User: The target is the Group-specific protein from Bacillus.

Target sequence: MDIRYDRYELLELFESEPEDFLIEGAGVYLYRKMDQLGFKVIMIMSVYENTIKLSLSYNEGCVFDVNMEFVERVYTRNEALHIQCSEEKKAIEVRFKPHFAINIREF

Starting nanobody: QLQLVESGGGLVQAGGSMRLSCAASRNVKLFQMGWHRQAPGKQRELVAKIFDEMTLYADSVKGRFTISRDNTKNTVYLQMNSLKVEDTAVYYCAAEGLANNRWYWGQGTQVTVSS

Computed backbone of the complex, before any changes:
């Protein structure tokens, strides 16, 4: 029912602790990281509502933004973030190395 | 650079209503927007904040104040109802940039609630 994720996998990938976002204790977590090119990934994960807001910014401008619903699982593999919705064909991959790259499946 | 301009403050009787506005100089999509206030002799405190459809209120204002936004105007509002003398303060619009980790503040607008 809730988003399945491992906080230690995310800590290792983002290299920072998440921040509670807006409503403390409501299972809404803010993750963010900047790559070597100056792009920043911003993920707001709402565990109990099964939503993720994912954004990419450069020079303070939003260059990519997606709101994901019915998120089932978030996991990491090969220095990439994987977001899987309950519809198996809907997924996003964010590679972190050598710099951010986003691969979107059926969104 | 983001500039925030508050308006709508003034004098109001206890039990009355007032609406504050905060106009942003550019798009605030990746910003957490909010209102803080500072009463004489007290520390600045959070009143309300908003990001997308998510809102948070200080306990002292729940049920009386409503934060909202108009994305087409890059404007955030604070509707204050059932005002109390204790609500007297300078109200500041604030924005936290999620992309740049910077805080931006307006100049403040005085709200005075008379008994």
């Amino acid at each position: 029912m809730d988003i399945r994720y491992d906080r230690y996998e995310l800590l290792e990938l983002f290299e920072s602790e998440p921040e509670d976002f807006l409503i403390e204790g409501a299972g809404v977590y803010l993750y963010r990281k900047m790559d070597q090119l100056g792009f920043k990934v911003i993920m707001i994960m709402s565990v109990y509502e099964n939503t993720i807001k994912l954004s990419l910014s450069y020079n303070e401008g939003c260059v990519f933004d997606v709101n994901m619903e019915f998120v089932e699982r978030v996991y990491t593999r090969n220095e990439a973030l994987h977001i899987q919705c309950s519809e198996e064909k809907k997924a996003i991959e964010v590679r972190f190395k050598p710099h951010f790259a986003i691969n979107i499946r059926e969104f | 650079q983001l500039q925030l301009v508050e308006s709508g403050g003034g004098l109001v009787q206890a039990g009355g209503s007032m609406r504050l506005s905060c106009a942003a100089s550019r798009n605030v999509k990746l910003f957490q927007m909010g209102w803080h206030r500072q009463a004489p002799g007290k520390q600045r405190e959070l009143v309300a904040k908003i990001f997308d459809e998510m809102t948070l209120y200080a306990d002292s204002v729940k049920g009386r104040f409503t934060i909202s936004r108009d994305n087409t105007k890059n404007t955030v509002y604070l509707q204050m109802n059932s005002l109390k003398v204790e609500d007297t303060a300078v109200y500041y619009c604030a924005a936290e940039g999620l992309a740049n980790n910077r805080w931006y503040w307006g100049q403040g607008t005085q709200v005075t609630v008379s008994s």

Model: All structures and mutation effects described here are computed predictions, not measurements.

User: Numbering sequentially along each chain, what does E53D in the nanobody do?

Model: It is predicted to strengthen binding, and this candidate becomes the parent sequence. Both glutamate and aspartate at this CDR2 position form a salt bridge with target K53. Aspartate is one methylene shorter, so it may hold the same charge in place with less flexibility.

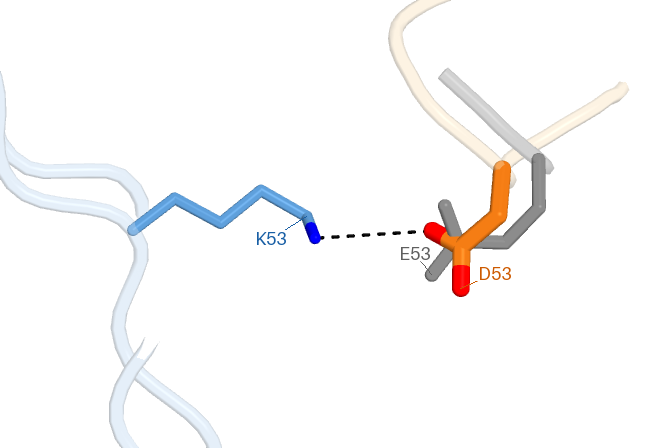
E53D beside target K53, with the old side chain in gray, the new one in orange and target residues in blue. These views use one predicted model apiece and draw its polar contacts as dashes; the text follows the consensus of the predictions, so the two can differ.

User: What about L30V?

Model: Predicted binding is sharply reduced, so the parent sequence stays. Binder L30, in CDR1, rests against target C62, whereas the valine candidate has no reliable placement on the target. Valine is also hydrophobic, but it is shorter and branches closer to the backbone, so it may not reach that surface.

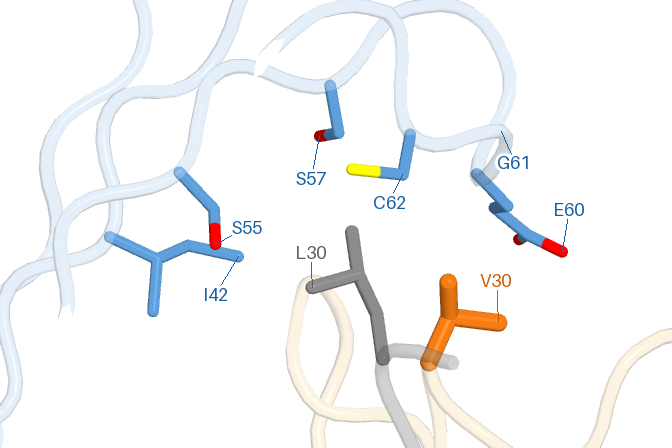
L30V overlaid on the parent's pose, near target S55, S57 and C62.

User: How does L56W+N101W fare?

Model: The modelled interaction gets much weaker, and neither mutation is kept. In the parent sequence, CDR2 residue L56 lies against target L22 and I23, while CDR3 residue N101 only grazes target R32. With the tryptophans, no dependable bound arrangement emerges. Their bulk may be hard to accommodate, though either could be responsible.

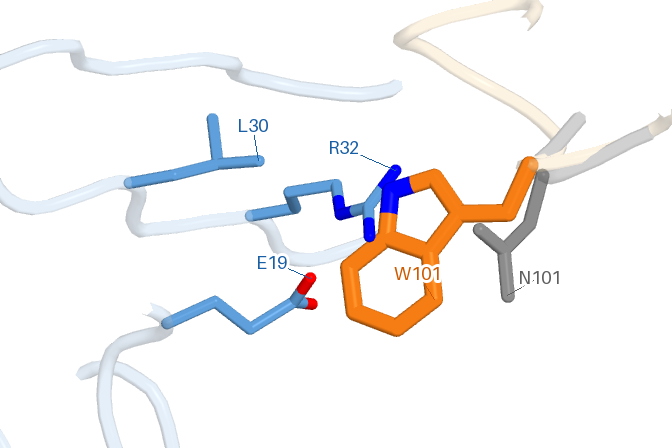
N101W overlaid on the parent's pose, with target E19, L30 and R32.

User: And K29R+D53V+M54I+L98D?

Model: This candidate is predicted to bind far more weakly and is set aside. In the parent sequence, K29 and D53 form salt bridges with target D65 and K53, respectively. Binder M54 touches target F21, L22 and K53, and binder L98 also meets target F21.

The new contacts are too uncertain to describe. Removing one acid from a salt bridge and placing another beside an aromatic ring could both be costly, but the mutations cannot be separated here.

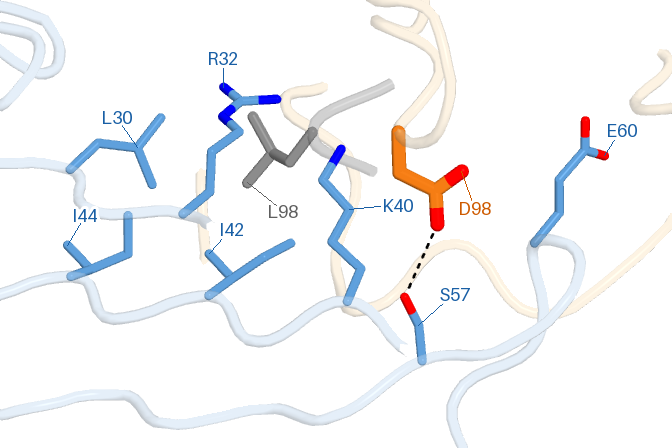
L98D among target L30, R32, K40, I42 and I44.

User: What happens with F51N?

Model: It is predicted to impair binding severely, so the parent sequence keeps F51. This CDR2 ring sits against target F21 and I44, and with asparagine the binder finds no convincing position. A small polar amide is probably a poor replacement for an aromatic ring on this hydrophobic patch.

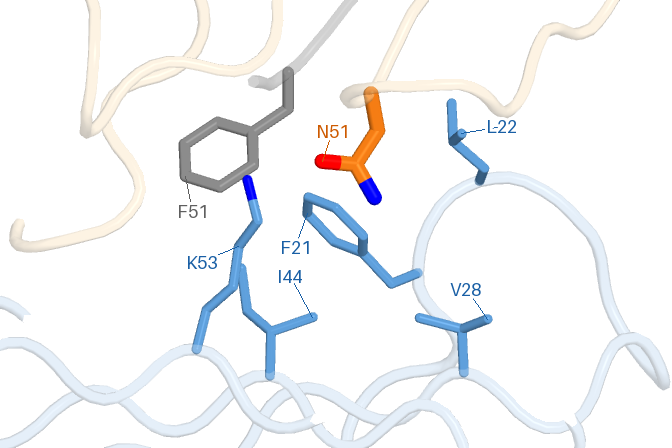
F51N with target F21, I44 and K53.

User: What does D52N+A99G+N100Q+Y104V do?

Model: Predicted binding is greatly reduced, and the set is dropped. Binder D52 forms a salt bridge with target K53. In CDR3, the A99 backbone hydrogen-bonds to target K40 and N100 to target E60, which binder Y104 also brushes.

The candidate cannot be placed with any certainty. Neutralizing D52 removes a charge pair, and glycine may loosen the loop, but no single cause is established.

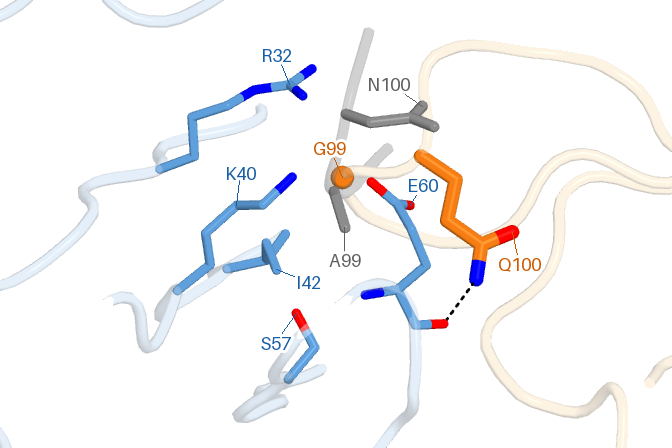
A99G+N100Q near target R32, K40 and E60.

User: How about G97K+L98Y+N101L+Y104L?

Model: These CDR3 mutations are predicted to weaken binding greatly, leaving the parent sequence in place. Binder L98 touches target F21, and its backbone hydrogen-bonds to target R32. The other positions make only glancing contact, G97 and N101 with target R32 and Y104 with target E60. Larger side chains at 97 and 98 might crowd the loop, but there is no trustworthy complex to confirm it.

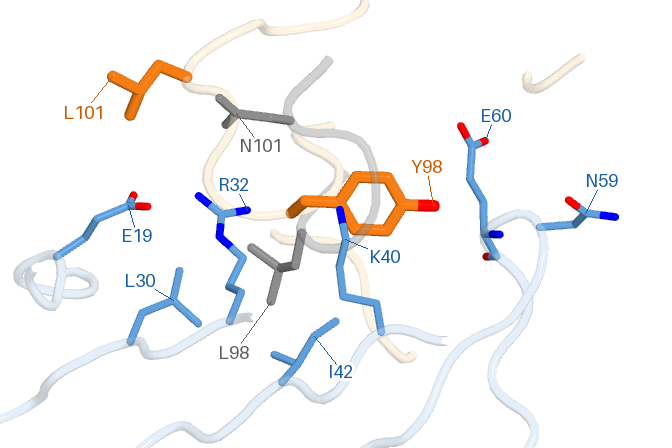
L98Y+N101L overlaid on the parent's pose, with target E19, L30, R32 and I42.

User: What is the effect of G97S?

Model: Predicted binding is improved, and S97 joins the parent sequence. Where glycine only skims target R32, serine sits against target E60 and hydrogen-bonds to it. A small hydroxyl group suits a carboxylate partner, which plausibly explains the gain. Binder L30 also picks up contacts with target S55 and S57, and binder R26 shifts its hydrogen bond from the backbone of target E60 to that of N59.

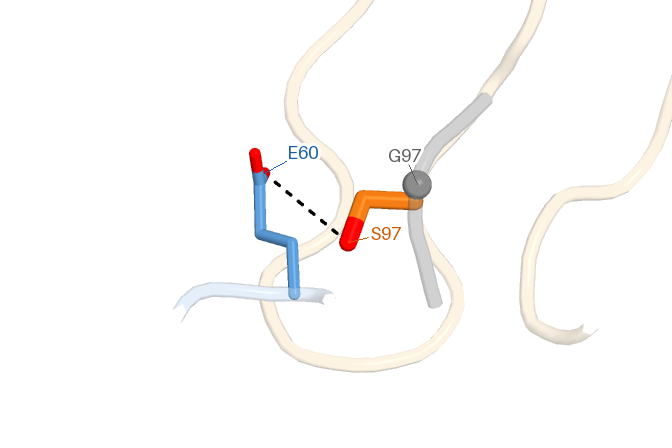
G97S beside target E60.

User: And L30F+N101T?

Model: The modelled interaction gets far weaker, so both are discarded. Binder L30 nestles against target S55, S57 and C62, and binder N101 now hydrogen-bonds to target E19 and R32. The candidate's own contacts are unresolved. Phenylalanine may be too large for the leucine's site, threonine may fall short of the polar partners, or both.

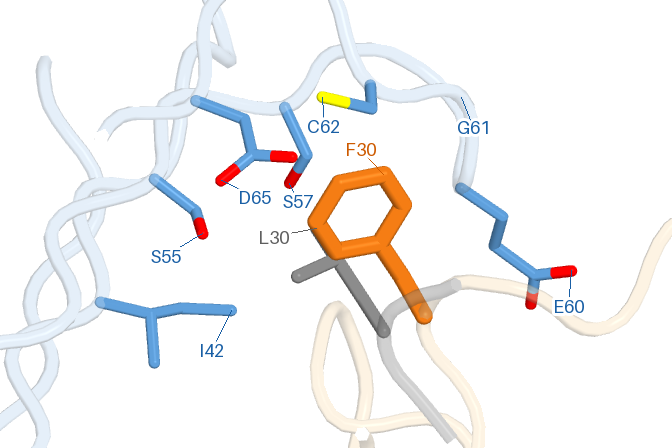
L30F among target S55, S57 and C62.

User: What comes of K29R+F51Y?

Model: This candidate is predicted to bind more tightly and becomes the parent sequence. In CDR1, R29 preserves the lysine's contact with target C62 and its salt bridge with target D65. Binder Y51 keeps a ring against target F21 and I44 and also reaches target K53.

Nearby, binder D52 gains a hydrogen bond to target N67, and binder M54 meets target V28, although the hydrogen bonds to target N59 and E19 are lost. CDR2 may be better seated, but neither mutation can be credited alone.

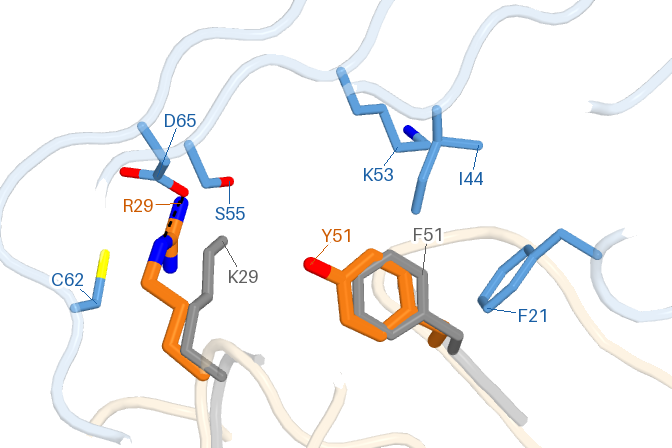
K29R+F51Y with target F21, I44, K53, C62 and D65.

User: What does T55I do?

Model: Predicted binding is essentially unchanged, and the parent sequence retains T55. Either side chain at this CDR2 position only brushes target L22, which may be why the swap matters little. Contacts appear elsewhere, including binder L98 against target I44, without a clear benefit.

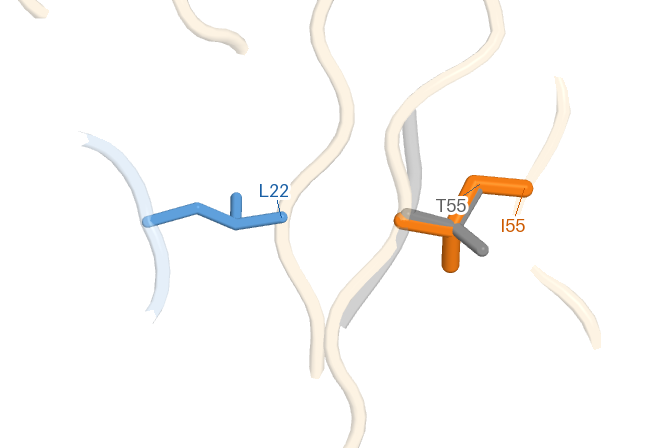
T55I beside target L22.

User: How does M54I fare by itself?

Model: It is predicted to weaken binding substantially, so M54 stays. Methionine spreads across target F21, L22, V28 and K53, while isoleucine keeps L22 and K53 but loses F21 and V28. The long, flexible chain seems to reach parts of this hydrophobic surface that a branched one cannot. This mutation may also have contributed to the result for K29R+D53V+M54I+L98D.

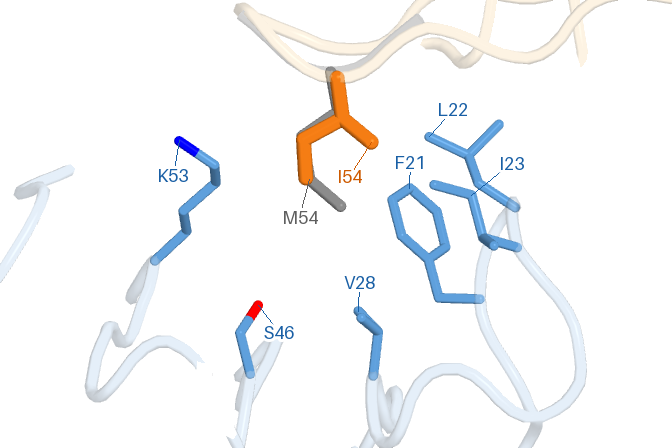
M54I among target F21, L22, V28 and K53.

User: What about Y51N+L98D?

Model: The candidate is predicted to bind much more weakly and is not carried forward. Binder Y51 and L98 together cover target F21, I42 and I44, and with these polar replacements no well-defined complex forms in the model. Asparagine at 51 is already damaging in F51N, so the aspartate's share is unknown, although burying a charge is generally costly.

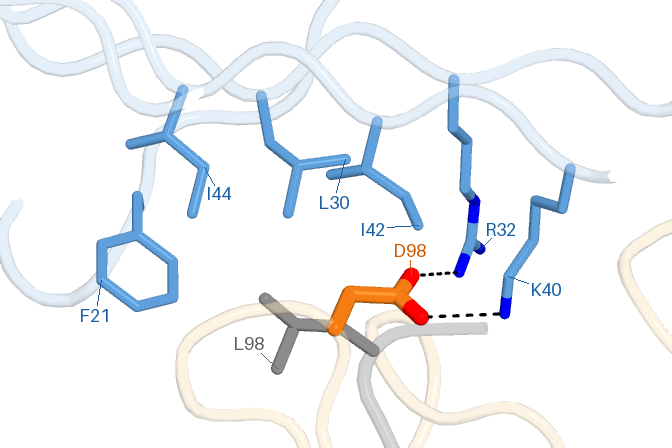
L98D near target F21, R32, I42 and I44.

User: And D53G?

Model: Predicted binding is reduced, so the parent sequence keeps D53. Glycine gives up the salt bridge with target K53 and makes no lasting contact of its own. Binder D52, M54 and L56 also lose their respective contacts with target N67, V28 and L22, suggesting that aspartate helps position CDR2. Hydrogen bonds to target N59 and E19 return but apparently do not compensate.

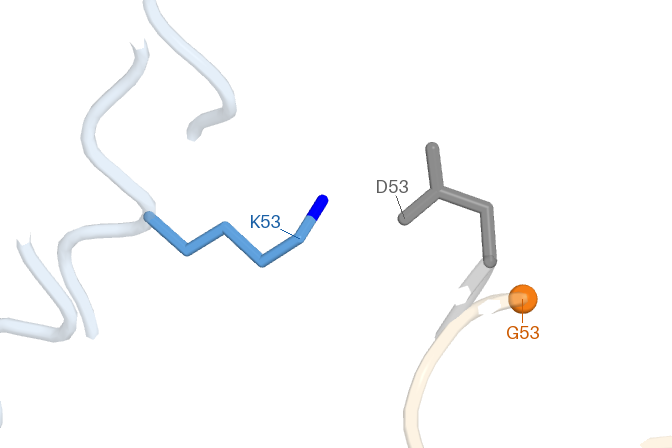
D53G beside target K53.

User: What happens with M33L+L98V+N101G+W103E?

Model: The modelled interaction gets stronger, and all four mutations enter the parent sequence. Binder V98 keeps the leucine's contacts with target F21 and I42 and its backbone hydrogen bond to target R32, and adds target L30. Binder G101 loses the asparagine's hydrogen bond to target R32, while the backbone of binder A99 gains one.

Positions 33 in CDR1 and 103 in CDR3 have no persistent target contact before or after. CDR3 may fit more snugly, but the gain belongs to the set as a whole.

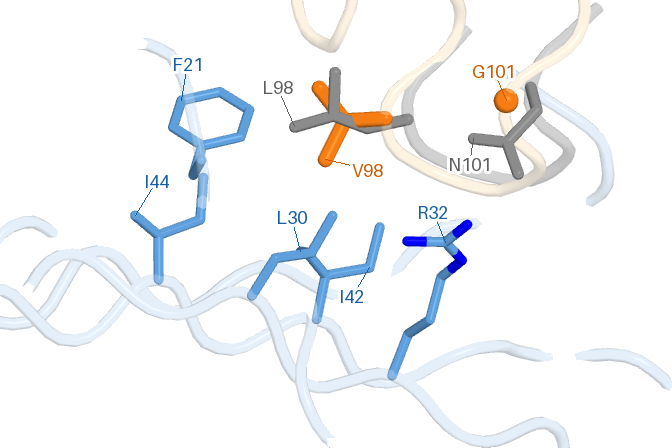
L98V+N101G with target F21, L30, R32 and I42.

User: What is the effect of R26S?

Model: Predicted binding stays about the same, and R26 is retained. This CDR1 arginine forms a salt bridge with target E60, whereas serine does not consistently touch the target. The bridge appears dispensable, perhaps because CDR3 also engages that glutamate.

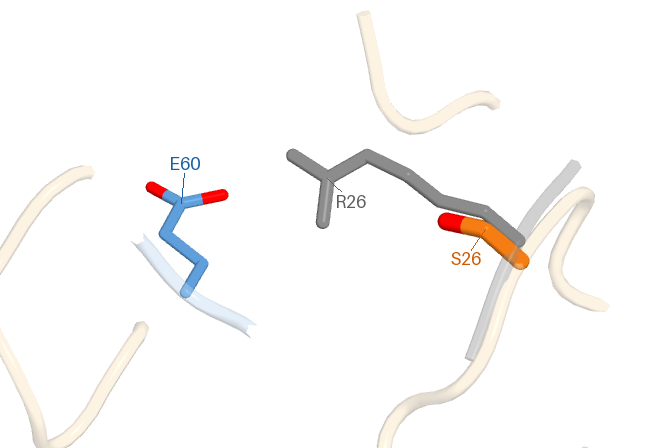
R26S with target E60.

User: How about Y51L?

Model: It is predicted to impair binding greatly, so Y51 remains. Tyrosine spans target F21, I44 and K53, but leucine reaches only F21. Binder D52 also loses its hydrogen bond to target N67, and binder D53 and M54 lose hold of target K53. Hydrophobicity alone seems insufficient here, and a broad ring may support the neighboring CDR2 contacts.

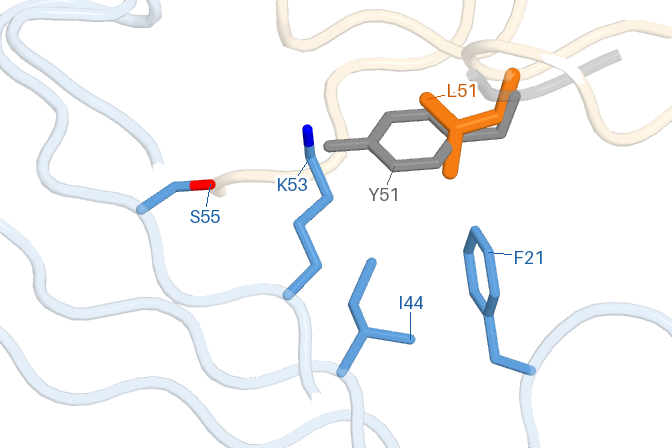
Y51L with target F21, I44 and K53.

User: Which design is best overall?

Model: It is the one carrying K29R+M33L+F51Y+E53D+G97S+L98V+N101G+W103E, which is predicted to bind far more tightly than the starting nanobody, with a confidently modelled interface.

Final sequence: QLQLVESGGGLVQAGGSMRLSCAASRNVRLFQLGWHRQAPGKQRELVAKIYDDMTLYADSVKGRFTISRDNTKNTVYLQMNSLKVEDTAVYYCAAESVANGREYWGQGTQVTVSS

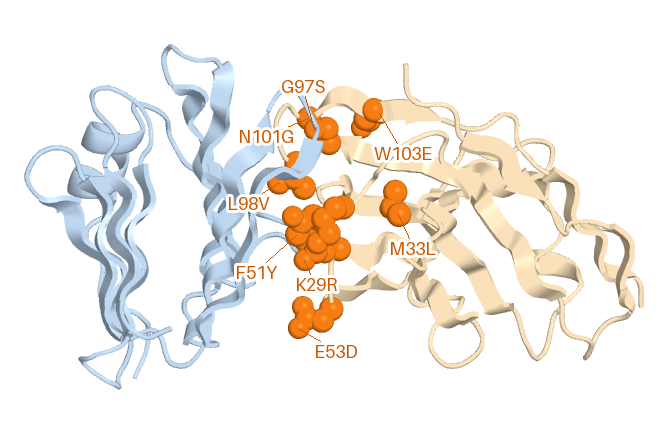
The whole final complex, with the target in pale blue, the binder in pale orange and side chains that differ from the start as orange spheres.

User: What does this target want from a binder?

Model: The predictions favor well-fitted hydrophobic cover for target F21, L22, V28, I42 and I44. On the binder, that means an aromatic ring at 51, methionine at 54 and an aliphatic residue such as valine at 98, with L56 alongside. They also favor leucine at binder position 30, against target S55, S57 and C62.

Around these, the favored designs match the target's polar groups: aspartates at 52 and 53 for target K53, a basic residue at 29 for target D65, serine at 97 and asparagine at 100 for target E60, and CDR3 backbone hydrogen bonds to target R32 and K40.

The clearest things to avoid in the binder are losing the ring at 51, substituting the beta-branched valine at 30 or isoleucine at 54, and replacing the acid at 53 with glycine. Aspartate at 98 and bulkier residues at 30, 56, 98 or 101 are also suspect, though they appear only alongside other mutations.